Changing a minibinder's side chains against an SIS domain-containing protein

The target is a bacterial SIS domain-containing protein.

Target sequence: MGNGGSAATASHMANDFNKLTIVPGQPRFKAIALTDNVPLMTAWGNDTAYENIFVEQLLNFLEPGDVVIGISTSGNSPNVLKALQVAREHGAVTVGFTGRDGGQLKHLVDHCILVPSDHIGQQEDMHMVLDHVIATTLRHLIEQVDRTS

Starting binder: SEEEEEEFEELLRELAKDPDYGRYERLIRRILREWGASDDDIEEFLEWLPRFLFLIRKFSRRFLRRRR

All structures and binding effects here were computed, so none should be taken as an experimental result.

The first mutant, Y21R+F52Y, had a far looser predicted hold than the starting binder, which served as the template. No reliable pose emerged. Binder Tyr21 had rested on target Val133 and Thr137, and binder Phe52 on target Val95 and Ile134. Putting a charge or a hydroxyl against these mostly nonpolar surfaces could have been costly, but the two effects were not separated.

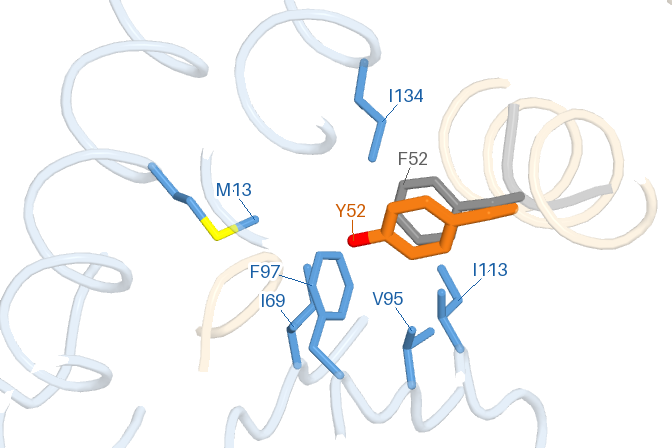
F52Y near target Val95 and Ile134, with the old side chain gray, the new one orange and target residues blue. Dashes in these pictures mark polar contacts in a single prediction; the discussion ignores those that don't recur across predictions.

Modelling L64K+R65Y suggested essentially unchanged binding, so the template stayed. In the binder's third helix, Lys64 gave up leucine's contact with target Pro27 and only grazed Lys30 and Asp66. Tyr65, replacing an arginine with no lasting contact, reached target Phe17, Phe29, Ala31 and Val67 and made a backbone hydrogen bond with Lys30. The contacts did not explain why this brought no net gain.

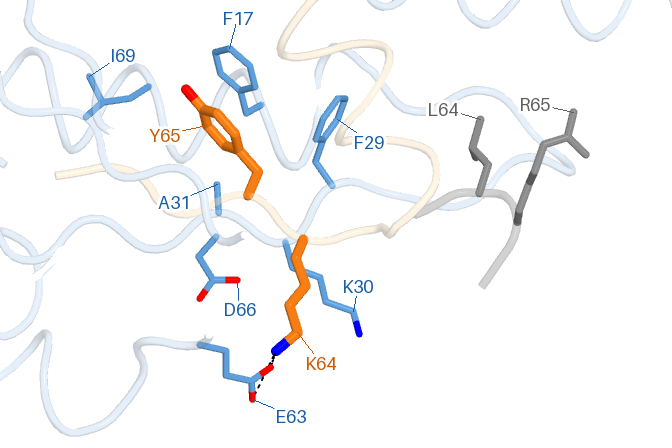
L64K and R65Y near target Phe17, Phe29, Lys30 and Asp66, with the old binder laid onto the new pose.

For L49N+L64F, the predicted verdict was strongly destabilizing, and the model could not place the binder with confidence. Binder Leu49 had sat against target Leu130, Val133 and Ile134, a greasy patch offering little to asparagine's polar amide. That made L49N the likelier culprit, although a bulky phenylalanine near target Pro27 might have contributed.

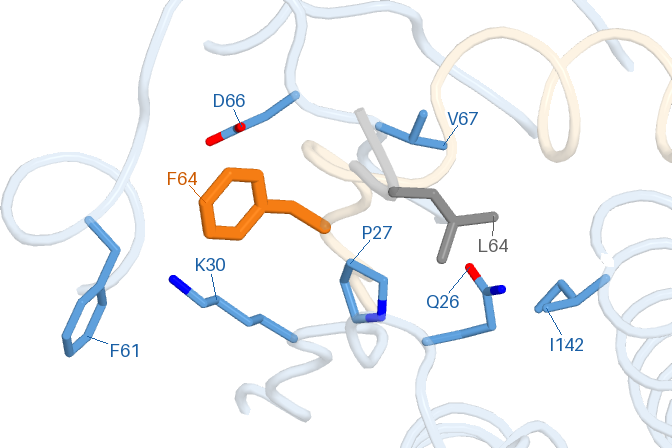
L64F near target Gln26 and Pro27, with the mutant laid onto the earlier design's pose.

Relative to the template, E14Y+L49N sharply lowered predicted affinity, again without a dependable pose. Binder Glu14, in the first helix, had only brushed target Leu141 and Gln144. Since L49N had now fared badly with two different partners, the simplest inference was that binder position 49 needed a hydrophobic side chain.

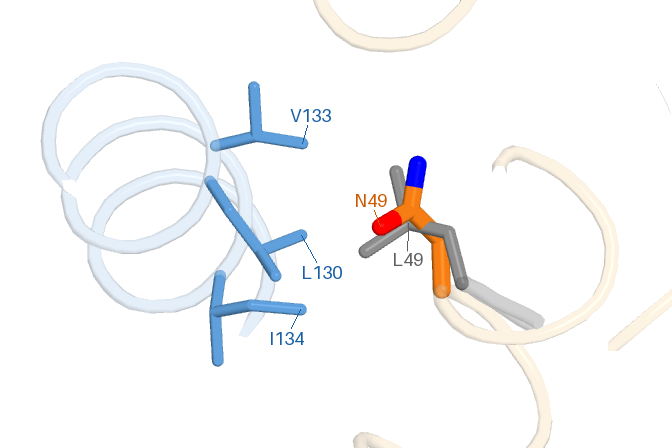
L49N beside target Leu130, Val133 and Ile134.

With W48M+F63R, the modelled hold was looser. Binder Trp48 had covered target Phe97, Cys112, Ile113 and Ile134 and hydrogen bonded to the Cys112 backbone. Methionine, lacking both the broad ring and its NH, kept only Ile113. Binder Arg63 lost phenylalanine's contacts with target Arg28 and Lys30. A new salt bridge from binder Arg67 to target Asp66 apparently did not compensate, and the mutant was dropped.

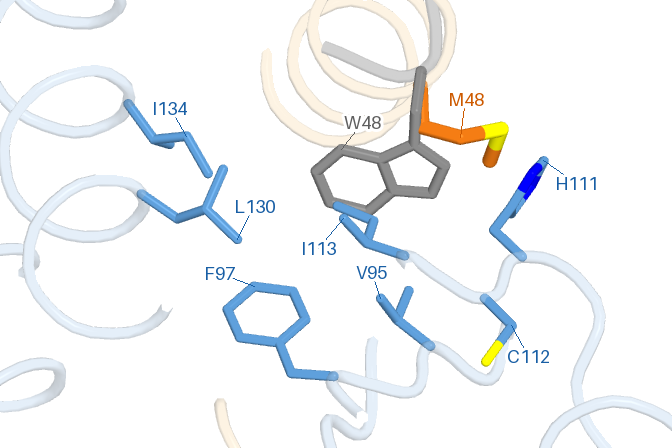
W48M among target Phe97, Cys112, Ile113 and Ile134.

The calculation for E14Q+I56M pointed to better binding. Binder Gln14 settled against target Leu141, which glutamate had hardly reached, perhaps because a neutral amide is easier to hold beside a leucine. Binder Met56 kept isoleucine's contacts with target Phe29, Val67 and Leu138 and extended to Phe17, as suited a longer, more flexible chain. Either could have supplied the gain, and both went into the new template.

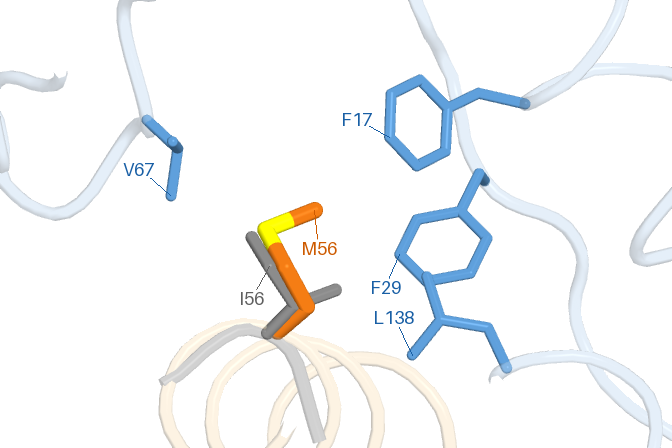
I56M among target Phe17, Phe29, Val67 and Leu138.

I31M+W35Y was predicted to be neutral and was not kept. In the binder's second helix, Met31 added target Val129 to the existing Met126 contact. Tyr35 held on to target Gln122 but traded Met126 for Ser117, while binder Trp48 lost target Ile134. Small gains and losses may simply have cancelled.

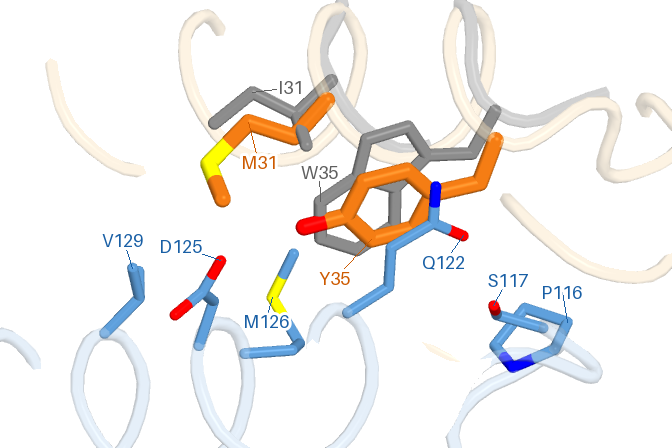
I31M and W35Y near target Ser117, Gln122, Met126 and Val129.

Against the template, F45Y+L49Y cut predicted affinity heavily. Binder Phe45 had lain among target residues 113 to 116, Met126 and Leu130. Tyr45 hydrogen bonded to the Met126 backbone but lost Leu114 and Leu130, while binder Tyr49 kept leucine's partners and hydrogen bonded to target Thr137. The pose moved, pulling binder Gln14, Asp18 and Tyr21 off target Leu141, His140 and Thr137, respectively. The larger side chains probably did not fit the original seating.

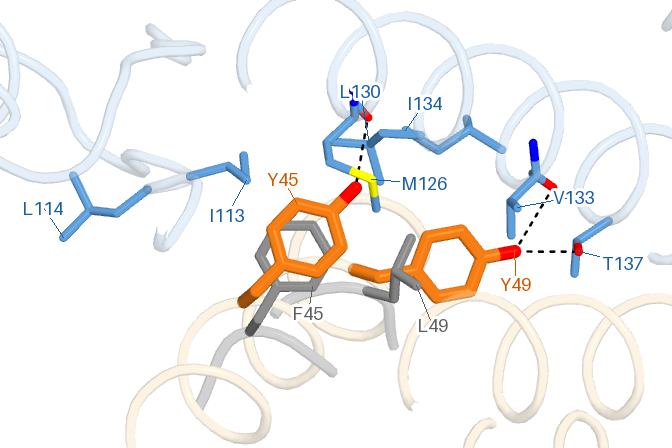
F45Y and L49Y near target Ile113, Met126, Leu130 and Thr137.

Y21E+L64V left the predicted hold much looser, with no trustworthy pose. Glutamate put a charge where binder Tyr21 had covered target Val133 and Thr137, and valine shortened the binder side chain facing target Pro27. Both charged replacements of Tyr21 had now accompanied large losses, suggesting that the neutral ring mattered, though neither was tested alone.

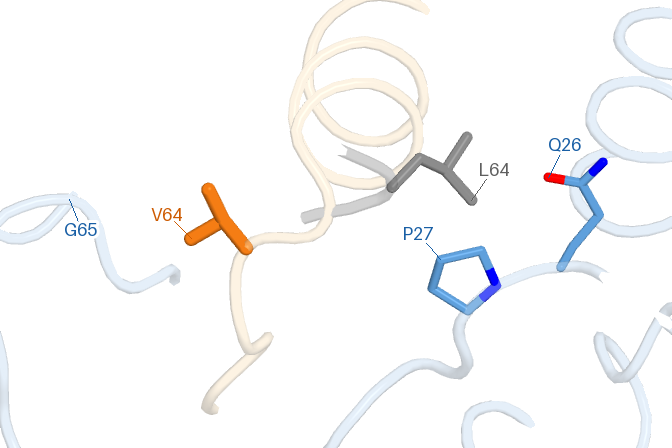
L64V near target Gln26, Pro27 and Gly65, with the mutant laid onto the earlier design's pose.

Modelling L49F+M56L indicated far poorer binding. Binder Phe49 kept target Val133 and Ile134 but lost Leu130. Binder Leu56 retained only target Leu138, giving up Phe17, Phe29 and Val67. The binder shifted, and its Asp18 and Tyr21 lost their packing against the target. Both changes were hydrophobic, so shape was the likely problem, and it was again an aromatic ring at position 49 that accompanied a displaced pose.

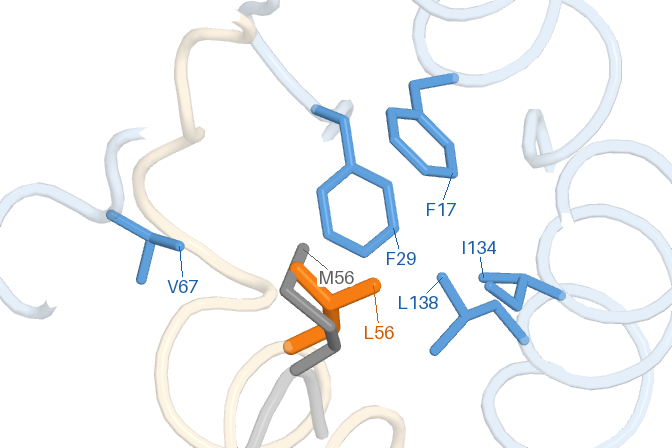
M56L near target Phe17, Phe29, Val67 and Leu138.

The computed verdict on I28R+D41H was strongly destabilizing. Binder Arg28 still lay against target Met126 and Val129, but brought a charge to that nonpolar surface. Binder His41 stayed on target Pro116 without aspartate's salt bridge to Arg100. Binder Tyr21 also left target Val133 and Thr137, and binder Tyr24 left target His132, so the disturbance seemed to spread along the second helix.

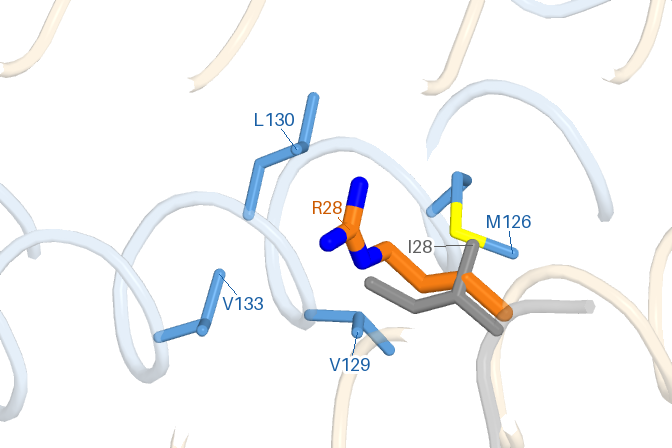
I28R beside target Met126, Val129, Leu130 and Val133.

Compared with the template, D20L+L53T greatly reduced predicted affinity. Binder Leu20 leaned on target Thr136 instead of His140. Binder Leu53 had filled the space by target Ile134, Thr137 and Leu138, whereas the shorter, more polar threonine only skimmed that helix. Binder Tyr21, Tyr24 and Ile31 lost contacts too. Underfilling at position 53 was a plausible cause, though D20L could have shared the blame.

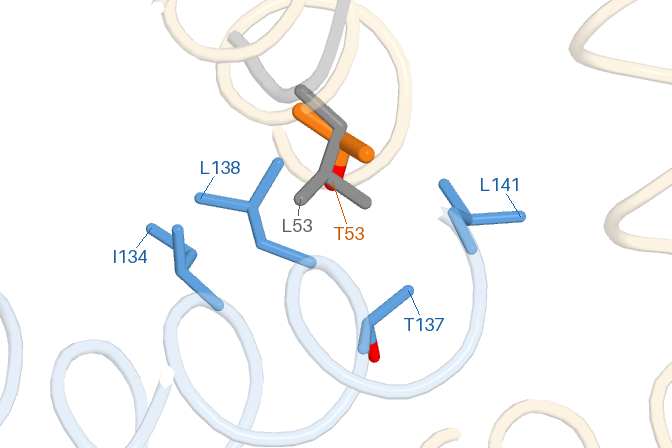
L53T near target Ile134, Thr137, Leu138 and Leu141.

L32W+F52A gave a much looser hold in the model. Binder Trp32 met the same target residues as leucine, Pro116 and Met126, with far more bulk. Binder Ala52 was too short to stay in contact with target Val95 and Ile134. The pose changed, binder Ile28 left target Met126 and Val129, and the salt bridge to target Arg100 broke. Crowding at one site and a gap at the other may have tipped the binder.

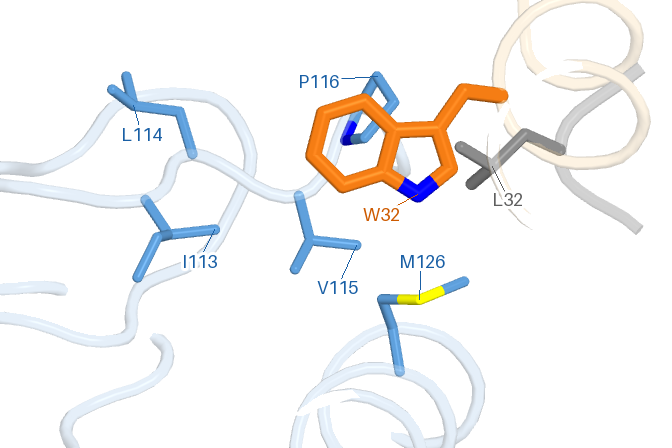
L32W near target Val115, Pro116 and Met126.

The prediction for D18L+D41E was roughly unchanged binding, and the template stood. Leu18, in a binder loop, still touched target His140 but could not form aspartate's hydrogen bond. Binder Glu41 preserved both the salt bridge to target Arg100 and the Pro116 contact. Binder Leu15 gained target Leu141, while binder Tyr24 lost target His132. The hydrogen bond to His140 thus looked dispensable, at least in this combination.

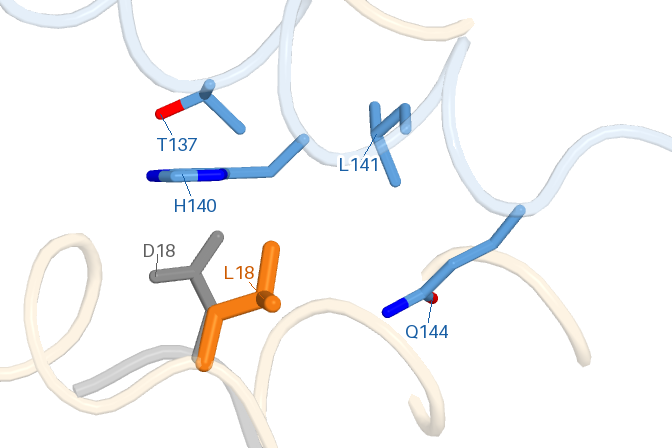
D18L near target Thr137, His140, Leu141 and Gln144.

Y24F+L55I came out as destabilizing in the prediction and was set aside. Binder Phe24 kept target His132 and Val133 and added Thr136. Binder Ile55 kept target His111 but lost Val93, possibly because isoleucine branches closer to the backbone. The pose shifted, and binder Trp48 lost its hydrogen bond to target Cys112. Even these conservative changes apparently upset the fit.

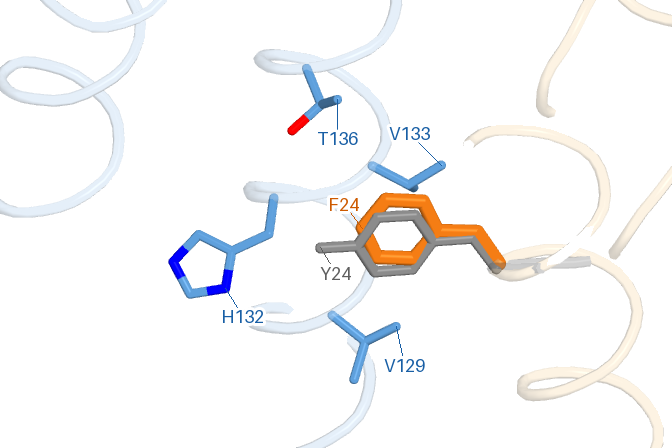
Y24F near target Val129, His132, Val133 and Thr136.

With the template as baseline, L11N+L64R lowered predicted affinity. Binder Asn11 still touched target Leu141, as binder Leu15 now did, and binder Arg64 added target Arg28 to Pro27. The contacts alone did not explain the loss. A polar amide against leucine, or two arginines side by side, might have been unfavorable.

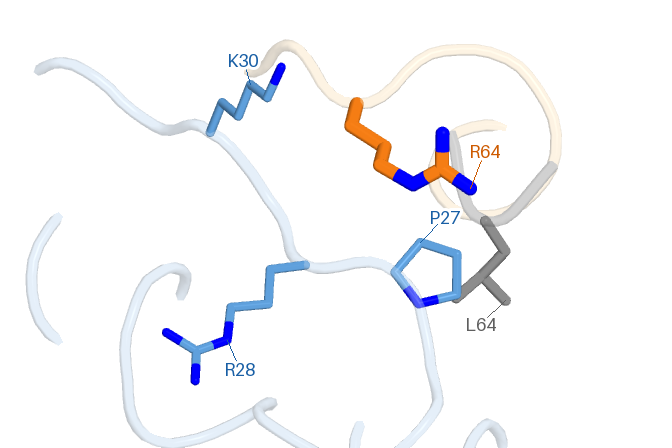
L64R near target Pro27, Arg28 and Lys30, with the old binder laid onto the new pose.

R57M+L64K tightened the predicted hold. Binder Arg57 had hovered at the edge of target Leu138, Leu141 and Val145, whereas methionine nestled against Leu138, Leu141 and Ile142, a good match for a flexible, uncharged chain. Binder Lys64 kept leucine's contact with target Pro27. The new packing made R57M the likelier source of the gain, but it was not isolated, and both changes entered the template.

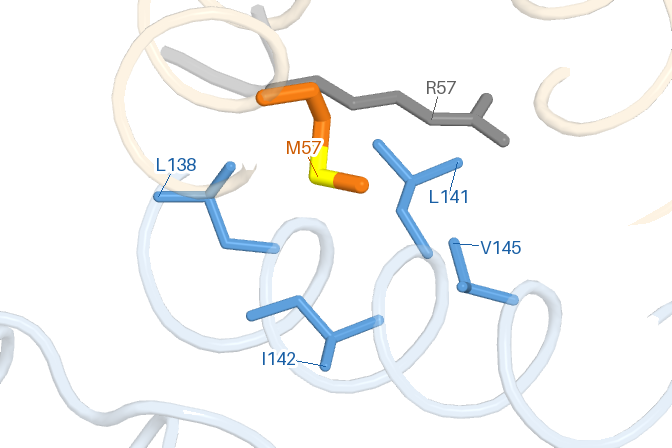
R57M among target Leu138, Leu141, Ile142 and Val145.

Modelling L11A+A37E suggested far poorer binding and yielded no credible pose. Alanine removed most of the binder side chain that had covered target Leu141. Glutamate added size and charge to the binder loop where Ala37 had sat against target Pro116. Either could have been responsible, and neither was kept.

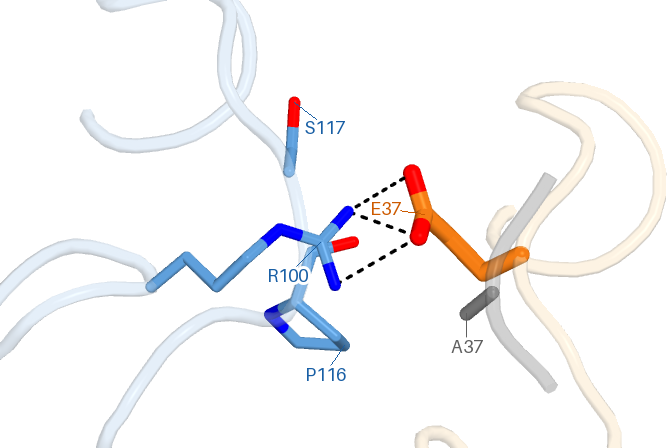
A37E near target Arg100, Pro116 and Ser117.

The best design overall carried E14Q+I56M+R57M+L64K. It was predicted to bind better than the starting binder, with a confidently modelled interface.

Final binder: SEEEEEEFEELLRQLAKDPDYGRYERLIRRILREWGASDDDIEEFLEWLPRFLFLMMKFSRRFKRRRR

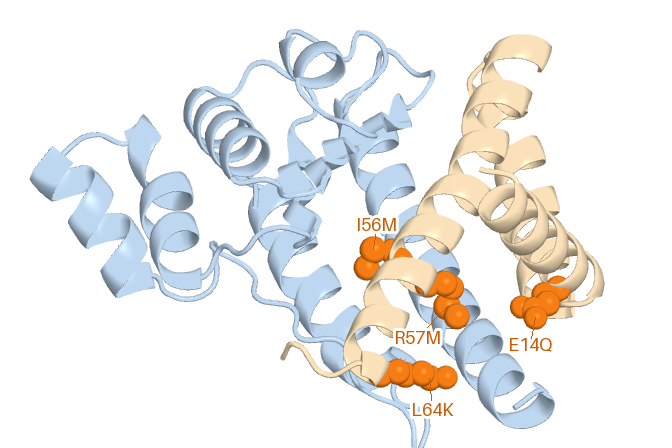
The final complex, with the target pale blue, the binder pale orange and side chains that differ from the start as orange spheres.

Since every mutant paired two changes, the preferences at individual positions remained inferences. The predictions favored a closely fitted hydrophobic face on the binder's third helix: Phe45 by target Ile113, Met126 and Leu130, Trp48 by target Phe97 and Cys112, and Leu49, Phe52 and Leu53 around target Ile134. They also favored flexible methionines at binder positions 56 and 57, the first reaching target Phe29, Val67 and Leu138, the second Leu138, Leu141 and Ile142.

On the binder's second helix, they favored tyrosines at 21 and 24 over target Val133 and aliphatic side chains at 28 and 32 against target Met126. Target Leu141 suited binder Leu11 and a neutral Gln14. Polar links were less clearly needed, as the final model lacked both the Arg100 salt bridge and the Cys112 hydrogen bond.

The predictions argued against charges at binder positions 21 and 28, polar or aromatic replacements at 49, and shrinking 48, 52 or 53. Above all, they favored uncharged side chains that filled the target's nonpolar patches without moving the rest of the binder.